# A nanobody against a Burkholderiales response regulator

A leucine on one helix of the target, a two-component system response regulator from Burkholderiales, sits where the nanobody's CDR1 and CDR2 meet.

Target sequence: MRILYVEDNCELREAMGMLLESDERQVTVCATAEEALQHDAREPFDLVITDVTLPGMTGTDLARCLLGKHPARWLVLCSGYQFAQEGATALGPNVRALLKPFDMDELEMLLDEVEAGLQATRLS

Starting nanobody: QLQLVESGGGLVQAGGSMRLSCAASGSIEGILMGWHRQAPGKQRELVAAITGERSRYDDSVKGRFTISRDNTKNTVYLQMNSLKVEDTAVYYCARFILTAPPEAYWGQGTQVTVSS

That leucine is L19. Numbering runs sequentially along each chain, without an antibody scheme, and every edit is in the binder. All structures and outcomes come from computational prediction, and none is measured in an experiment.

## CDR2 around target L19

Design 1 changes T to F at position 51, where the threonine touches target L19 and M104. Predicted affinity increases greatly. F51 keeps those contacts and adds target M16, F102 and D103, probably filling a largely hydrophobic hollow between helix and loop. This becomes the running best.

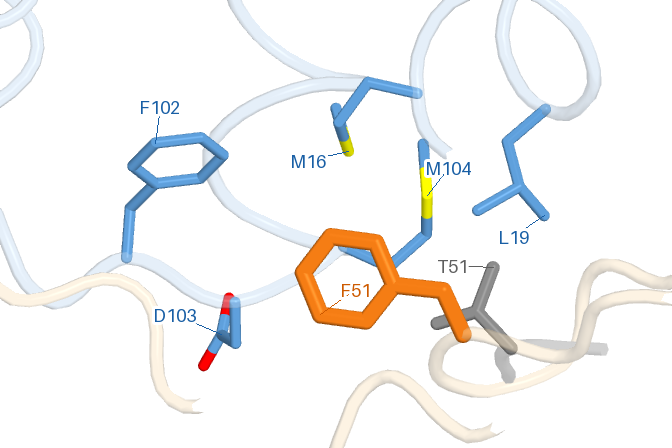
T to F at position 51, old side chain gray and new orange, with target M16, L19, F102, D103 and M104 in blue. Throughout, dashed lines are the polar contacts of just the one model drawn; the text counts only contacts that most of the models share.

Design 2 changes R to V at position 56. The arginine lies against target M18 and L19 and hydrogen-bonds to the E21 backbone. The edit is expected to reduce affinity and is dropped. Valine keeps the nonpolar contacts, but its branched side chain cannot hydrogen-bond and may suit this polar edge poorly.

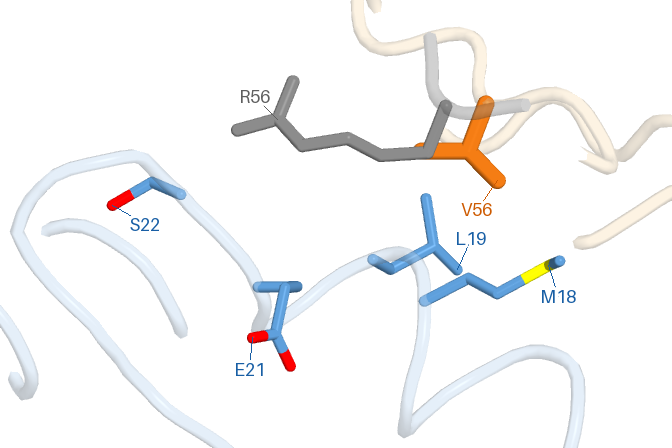
R to V at position 56, with target M18, L19, E21 and S22.

Design 3 changes R to E at position 54. This arginine touches target L19 and M104, bonds to the L19 backbone and forms a salt bridge with E108, though it lies near the like-charged R25. Predicted affinity decreases, so R54 stays. Glutamate still touches M104 but loses L19 and brings negative charge near E108, and either could be costly.

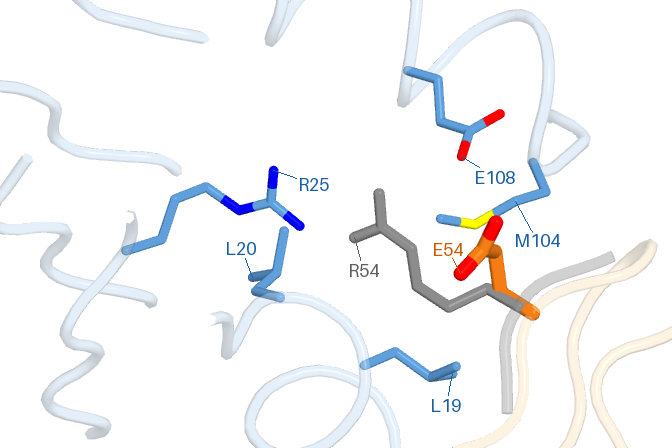
R to E at position 54, with target L19, R25, M104 and E108.

Design 4 combines F to W at position 51 with R to G at position 56. F51 occupies the hollow by target M16 and F102, while R56 meets target M18, L19 and E21. Predicted affinity is about unchanged, and neither edit is kept. Tryptophan reaches the same residues as phenylalanine, and glycine only grazes M18 and L19. Both edits may be tolerated, or their effects may cancel.

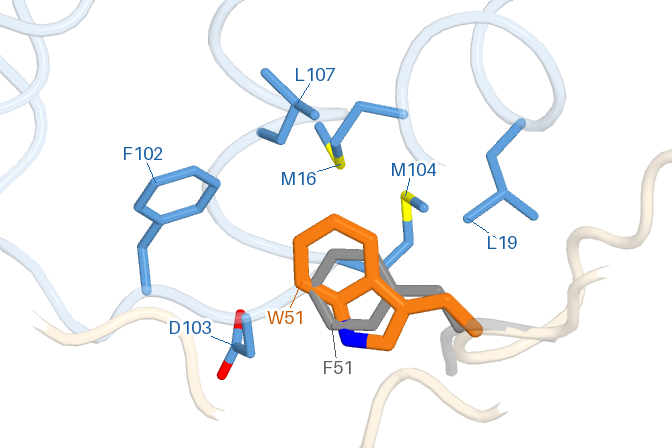
F to W at position 51, with target M16, L19, F102 and M104.

Design 5 pairs R to F at position 54 with D to L at position 58. R54 spans target L19, M104 and E108, whereas D58 only brushes target M18. Predicted affinity decreases sharply, and the pair is discarded. F54 rests against M104 and E108 without the backbone bond or salt bridge, and L58 remains peripheral. The contacts point toward position 54, but the edits are not separated.

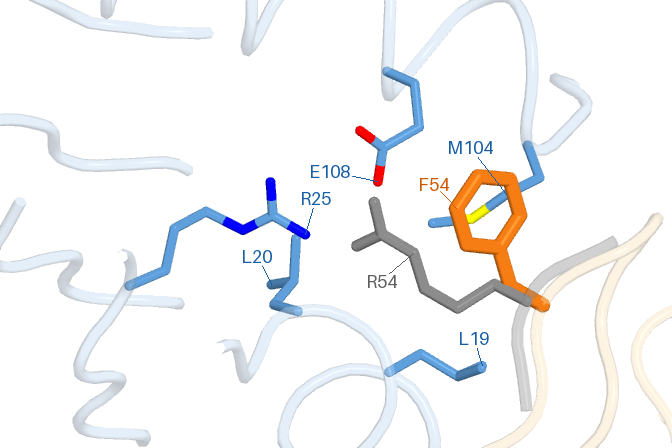
R to F at position 54, with target L19, R25, M104 and E108.

Design 6 changes R to Y at position 54, replacing the same link to target L19, M104 and E108. This is expected to reduce affinity, and arginine is retained. Tyrosine lies against M104 and E108. Like glutamate and phenylalanine, it gives up L19 and its backbone, which suggests a shared cause.

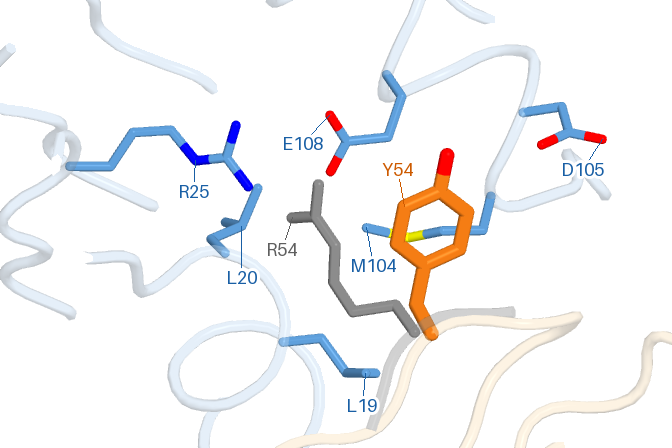
R to Y at position 54, with target L19, R25, M104 and E108.

Design 7 changes R to Y at position 56, where arginine meets target M18, L19 and the E21 backbone. Predicted affinity decreases greatly, leaving the running best as it is. Tyrosine touches M18 and L19 but makes no bond to E21. A rigid ring probably fits poorly against the end of this helix.

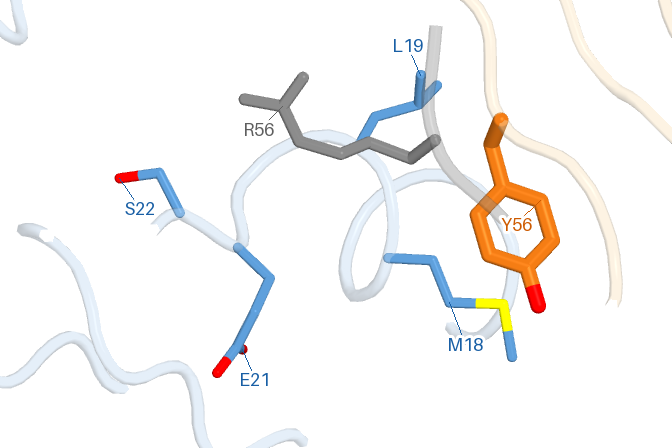
R to Y at position 56, with target M18, L19, E21 and S22.

## CDR1 and CDR2 along the target helix

Design 8 makes L to V at position 32, in CDR1, and Y to R at position 57, in CDR2. L32 contacts target M16 and L19, and Y57 skims target M18. Predicted affinity holds about level, and neither edit is carried forward. V32 touches the helix only lightly, and R57 stays marginal. Binder R54 trades its salt bridge with target E108 for a bond to the E21 backbone, so that bridge may be replaceable.

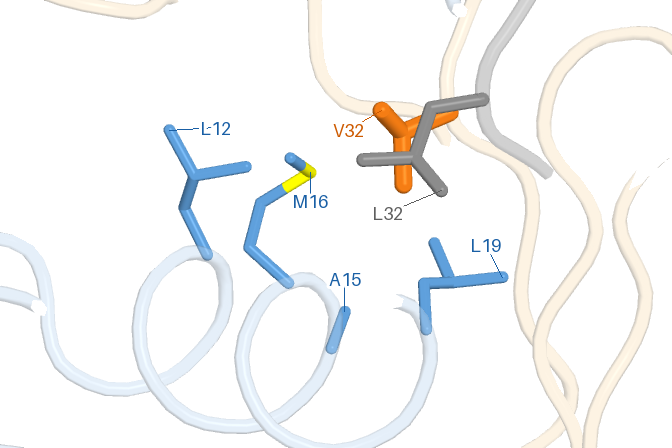
L to V at position 32, with target L12, A15, M16 and L19.

Design 9 joins R to W at position 56 with Y to L at position 57. R56 engages target M18, L19 and E21, while Y57 just reaches M18. The pair is expected to reduce affinity greatly and is set aside. W56 touches only M18, and L57 has no stable contact. Binder L46 also loses target M18 and binder F51 loses target L19, as though the bulky indole pushes the surfaces apart.

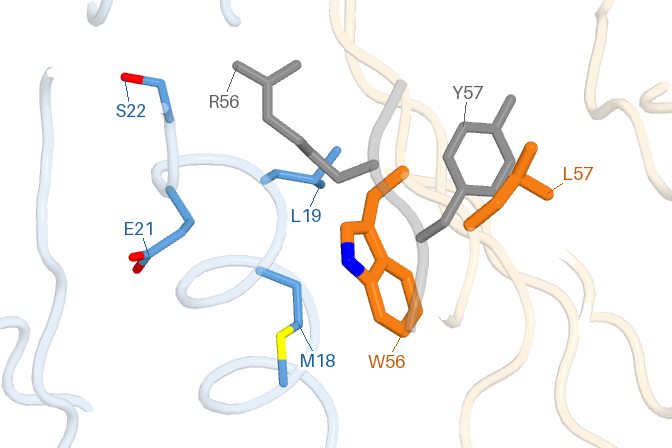
R to W at position 56 and Y to L at position 57, with target M18, L19, E21 and S22.

Design 10 changes R to N at position 56, again replacing the arginine beside target M18, L19 and E21. Predicted affinity increases, making this the running best. Asparagine touches M18 and hydrogen-bonds to the backbones of M18 and E21. Its short amide seems well matched to the exposed backbone where the helix ends. Binder R54 also bonds to the E21 backbone and lets go of target E108.

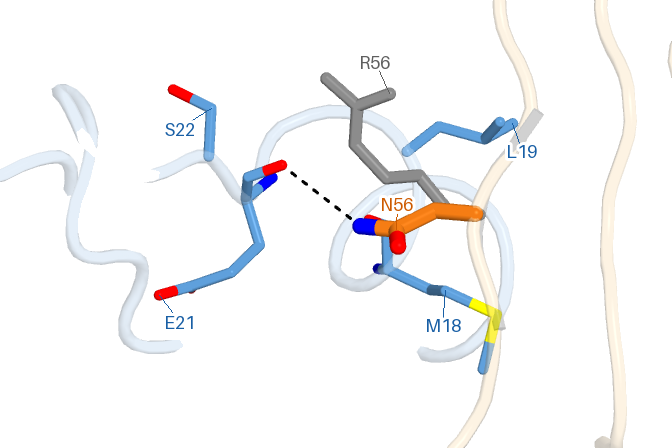
R to N at position 56, with target M18, L19, E21 and S22.

Design 11 changes Y to F at position 57, where tyrosine has only glancing contact with target M18. Predicted affinity stays much the same, and Y57 remains. Phenylalanine is equally peripheral, so the hydroxyl appears to contribute little.

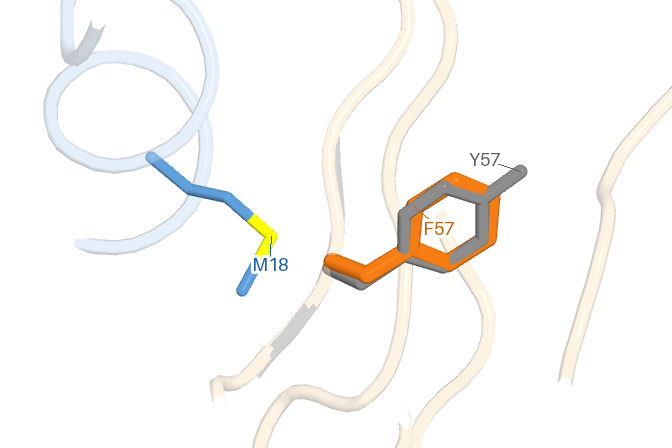
Y to F at position 57, with target M18.

Design 12 changes N to W at position 56, where asparagine bonds to the target backbone at M18 and E21. Predicted affinity decreases steeply, and N56 is kept. Tryptophan lies against M18 and L19 without those bonds, although binder R54 regains its bridge to target E108. Made alone, this edit supports the inference that large rings do not suit the position.

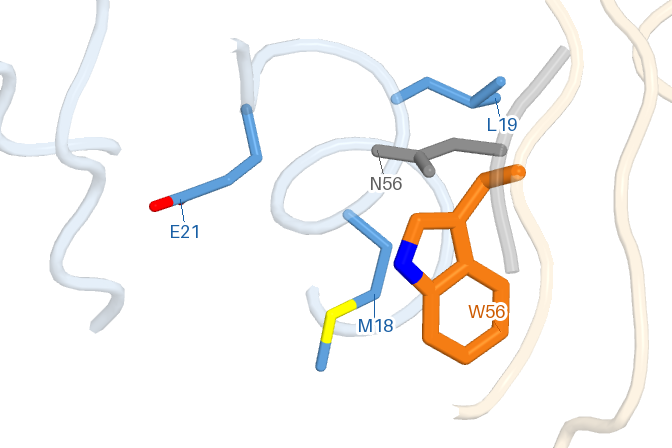
N to W at position 56, with target M18, L19 and E21.

Design 13 changes N to G at position 56, replacing the same amide at target M18 and E21. The edit is expected to reduce affinity and is not kept. Glycine scarcely reaches M18 and L19, while binder R54 recovers target E108 but loses its packing against L19. Avoiding bulk is apparently not enough, and the amide's bonds probably add something of their own.

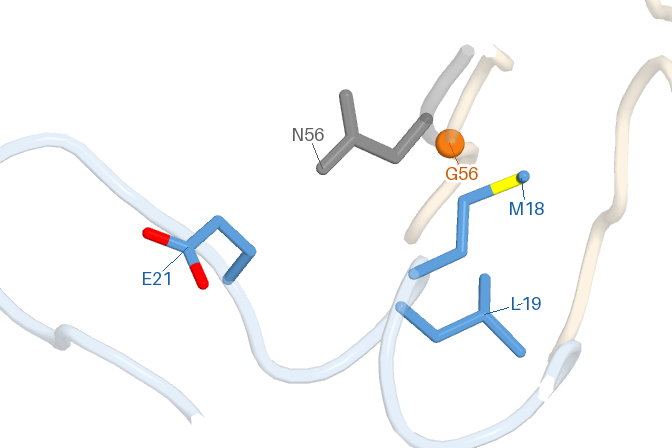
N to G at position 56, with target M18, L19 and E21.

Design 14 changes F to A at position 51, where the ring contacts target M16, L19, F102, D103 and M104. Predicted affinity decreases, so F51 stays. Alanine reaches only L19 and M104, as threonine does in the starting design, and presumably leaves the hollow underfilled.

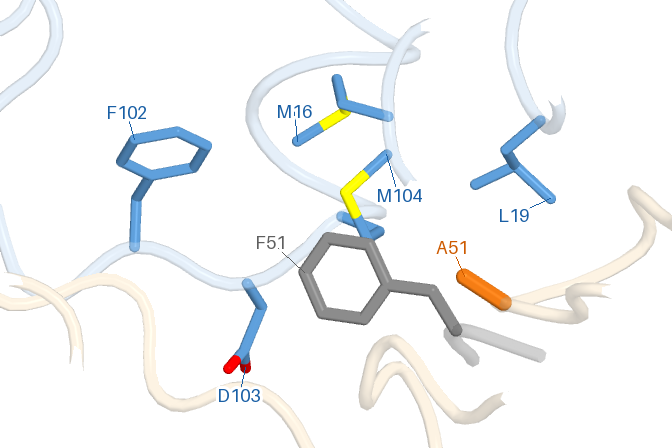
F to A at position 51, with target M16, L19, F102, D103 and M104.

## CDR3 between target helix and loops

Design 15 changes A to G at position 100, where alanine lightly touches target G80. Predicted affinity is essentially unchanged, and the running best stands. Glycine makes no lasting contact, though binder P102 gains a backbone hydrogen bond to target N9. The methyl group seems to matter little.

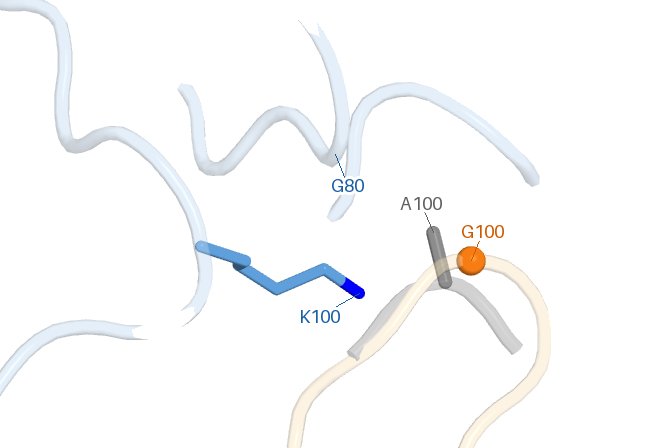
A to G at position 100, with target G80 and K100.

Design 16 combines F to I at position 96 with A to V at position 104. F96 rests against target E11, and A104 has no consistent contact. Together the edits are expected to enhance affinity, and this becomes the running best. I96 touches target E11 and L12, and V104 reaches E11, while binder L32 loses target M16. The branched side chains may fit the start of the helix more closely, but neither can be credited alone.

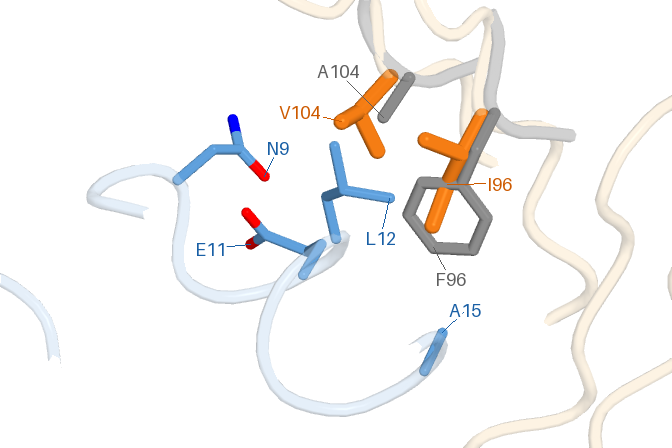
F to I at position 96 and A to V at position 104, with target N9, E11, L12 and A15.

Design 17 changes I to W at position 96, where isoleucine meets target E11 and L12. Predicted affinity decreases, and I96 is retained. Tryptophan keeps those contacts and adds target A15. However, binder L32 loses A15 and L19, and binder T99 loses its backbone bond to target K100, so the larger ring likely displaces its neighbours.

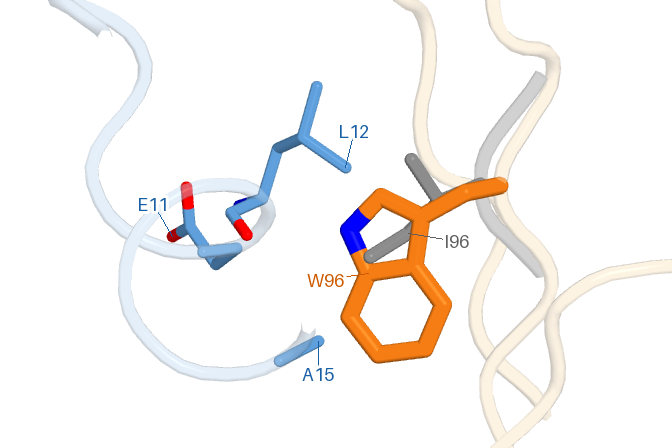
I to W at position 96, with target E11, L12 and A15.

## The whole interface

Design 16 is the best overall, with predicted affinity far above that of the start and a confidently modelled interface. It carries T to F at position 51, R to N at position 56, F to I at position 96 and A to V at position 104.

Final nanobody: QLQLVESGGGLVQAGGSMRLSCAASGSIEGILMGWHRQAPGKQRELVAAIFGERSNYDDSVKGRFTISRDNTKNTVYLQMNSLKVEDTAVYYCARIILTAPPEVYWGQGTQVTVSS

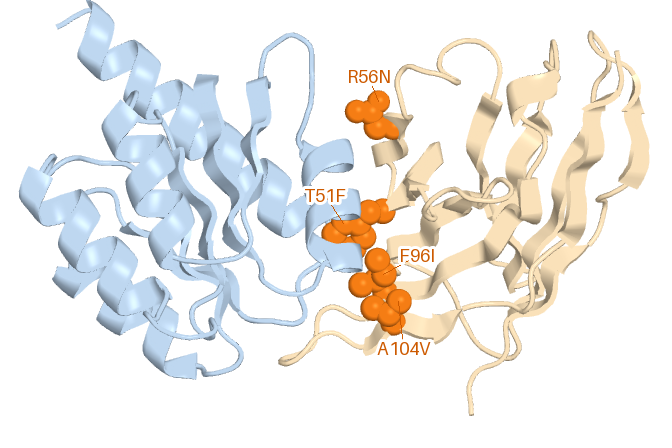
The final complex, target pale blue and binder pale orange, with side chains that differ from the start as orange spheres.

The predictions favor a binder that covers the hydrophobic surface around target L19 and hydrogen-bonds to the backbone where that helix ends. In CDR2, this means an aromatic ring at position 51 reaching target M16, F102 and M104, arginine at 54 holding the L19 backbone, and a short amide at 56. In CDR3, they favor isoleucine at 96 together with valine at 104, beside target E11 and L12. Binder L46, L98 and W106 also contact the target but are never varied, while the edits at positions 57 and 100 made alone have little effect.

The choices to avoid, by these predictions, are small side chains at 51, acidic or aromatic ones at 54, valine, glycine and especially large rings in place of the amide at 56, and tryptophan at 96.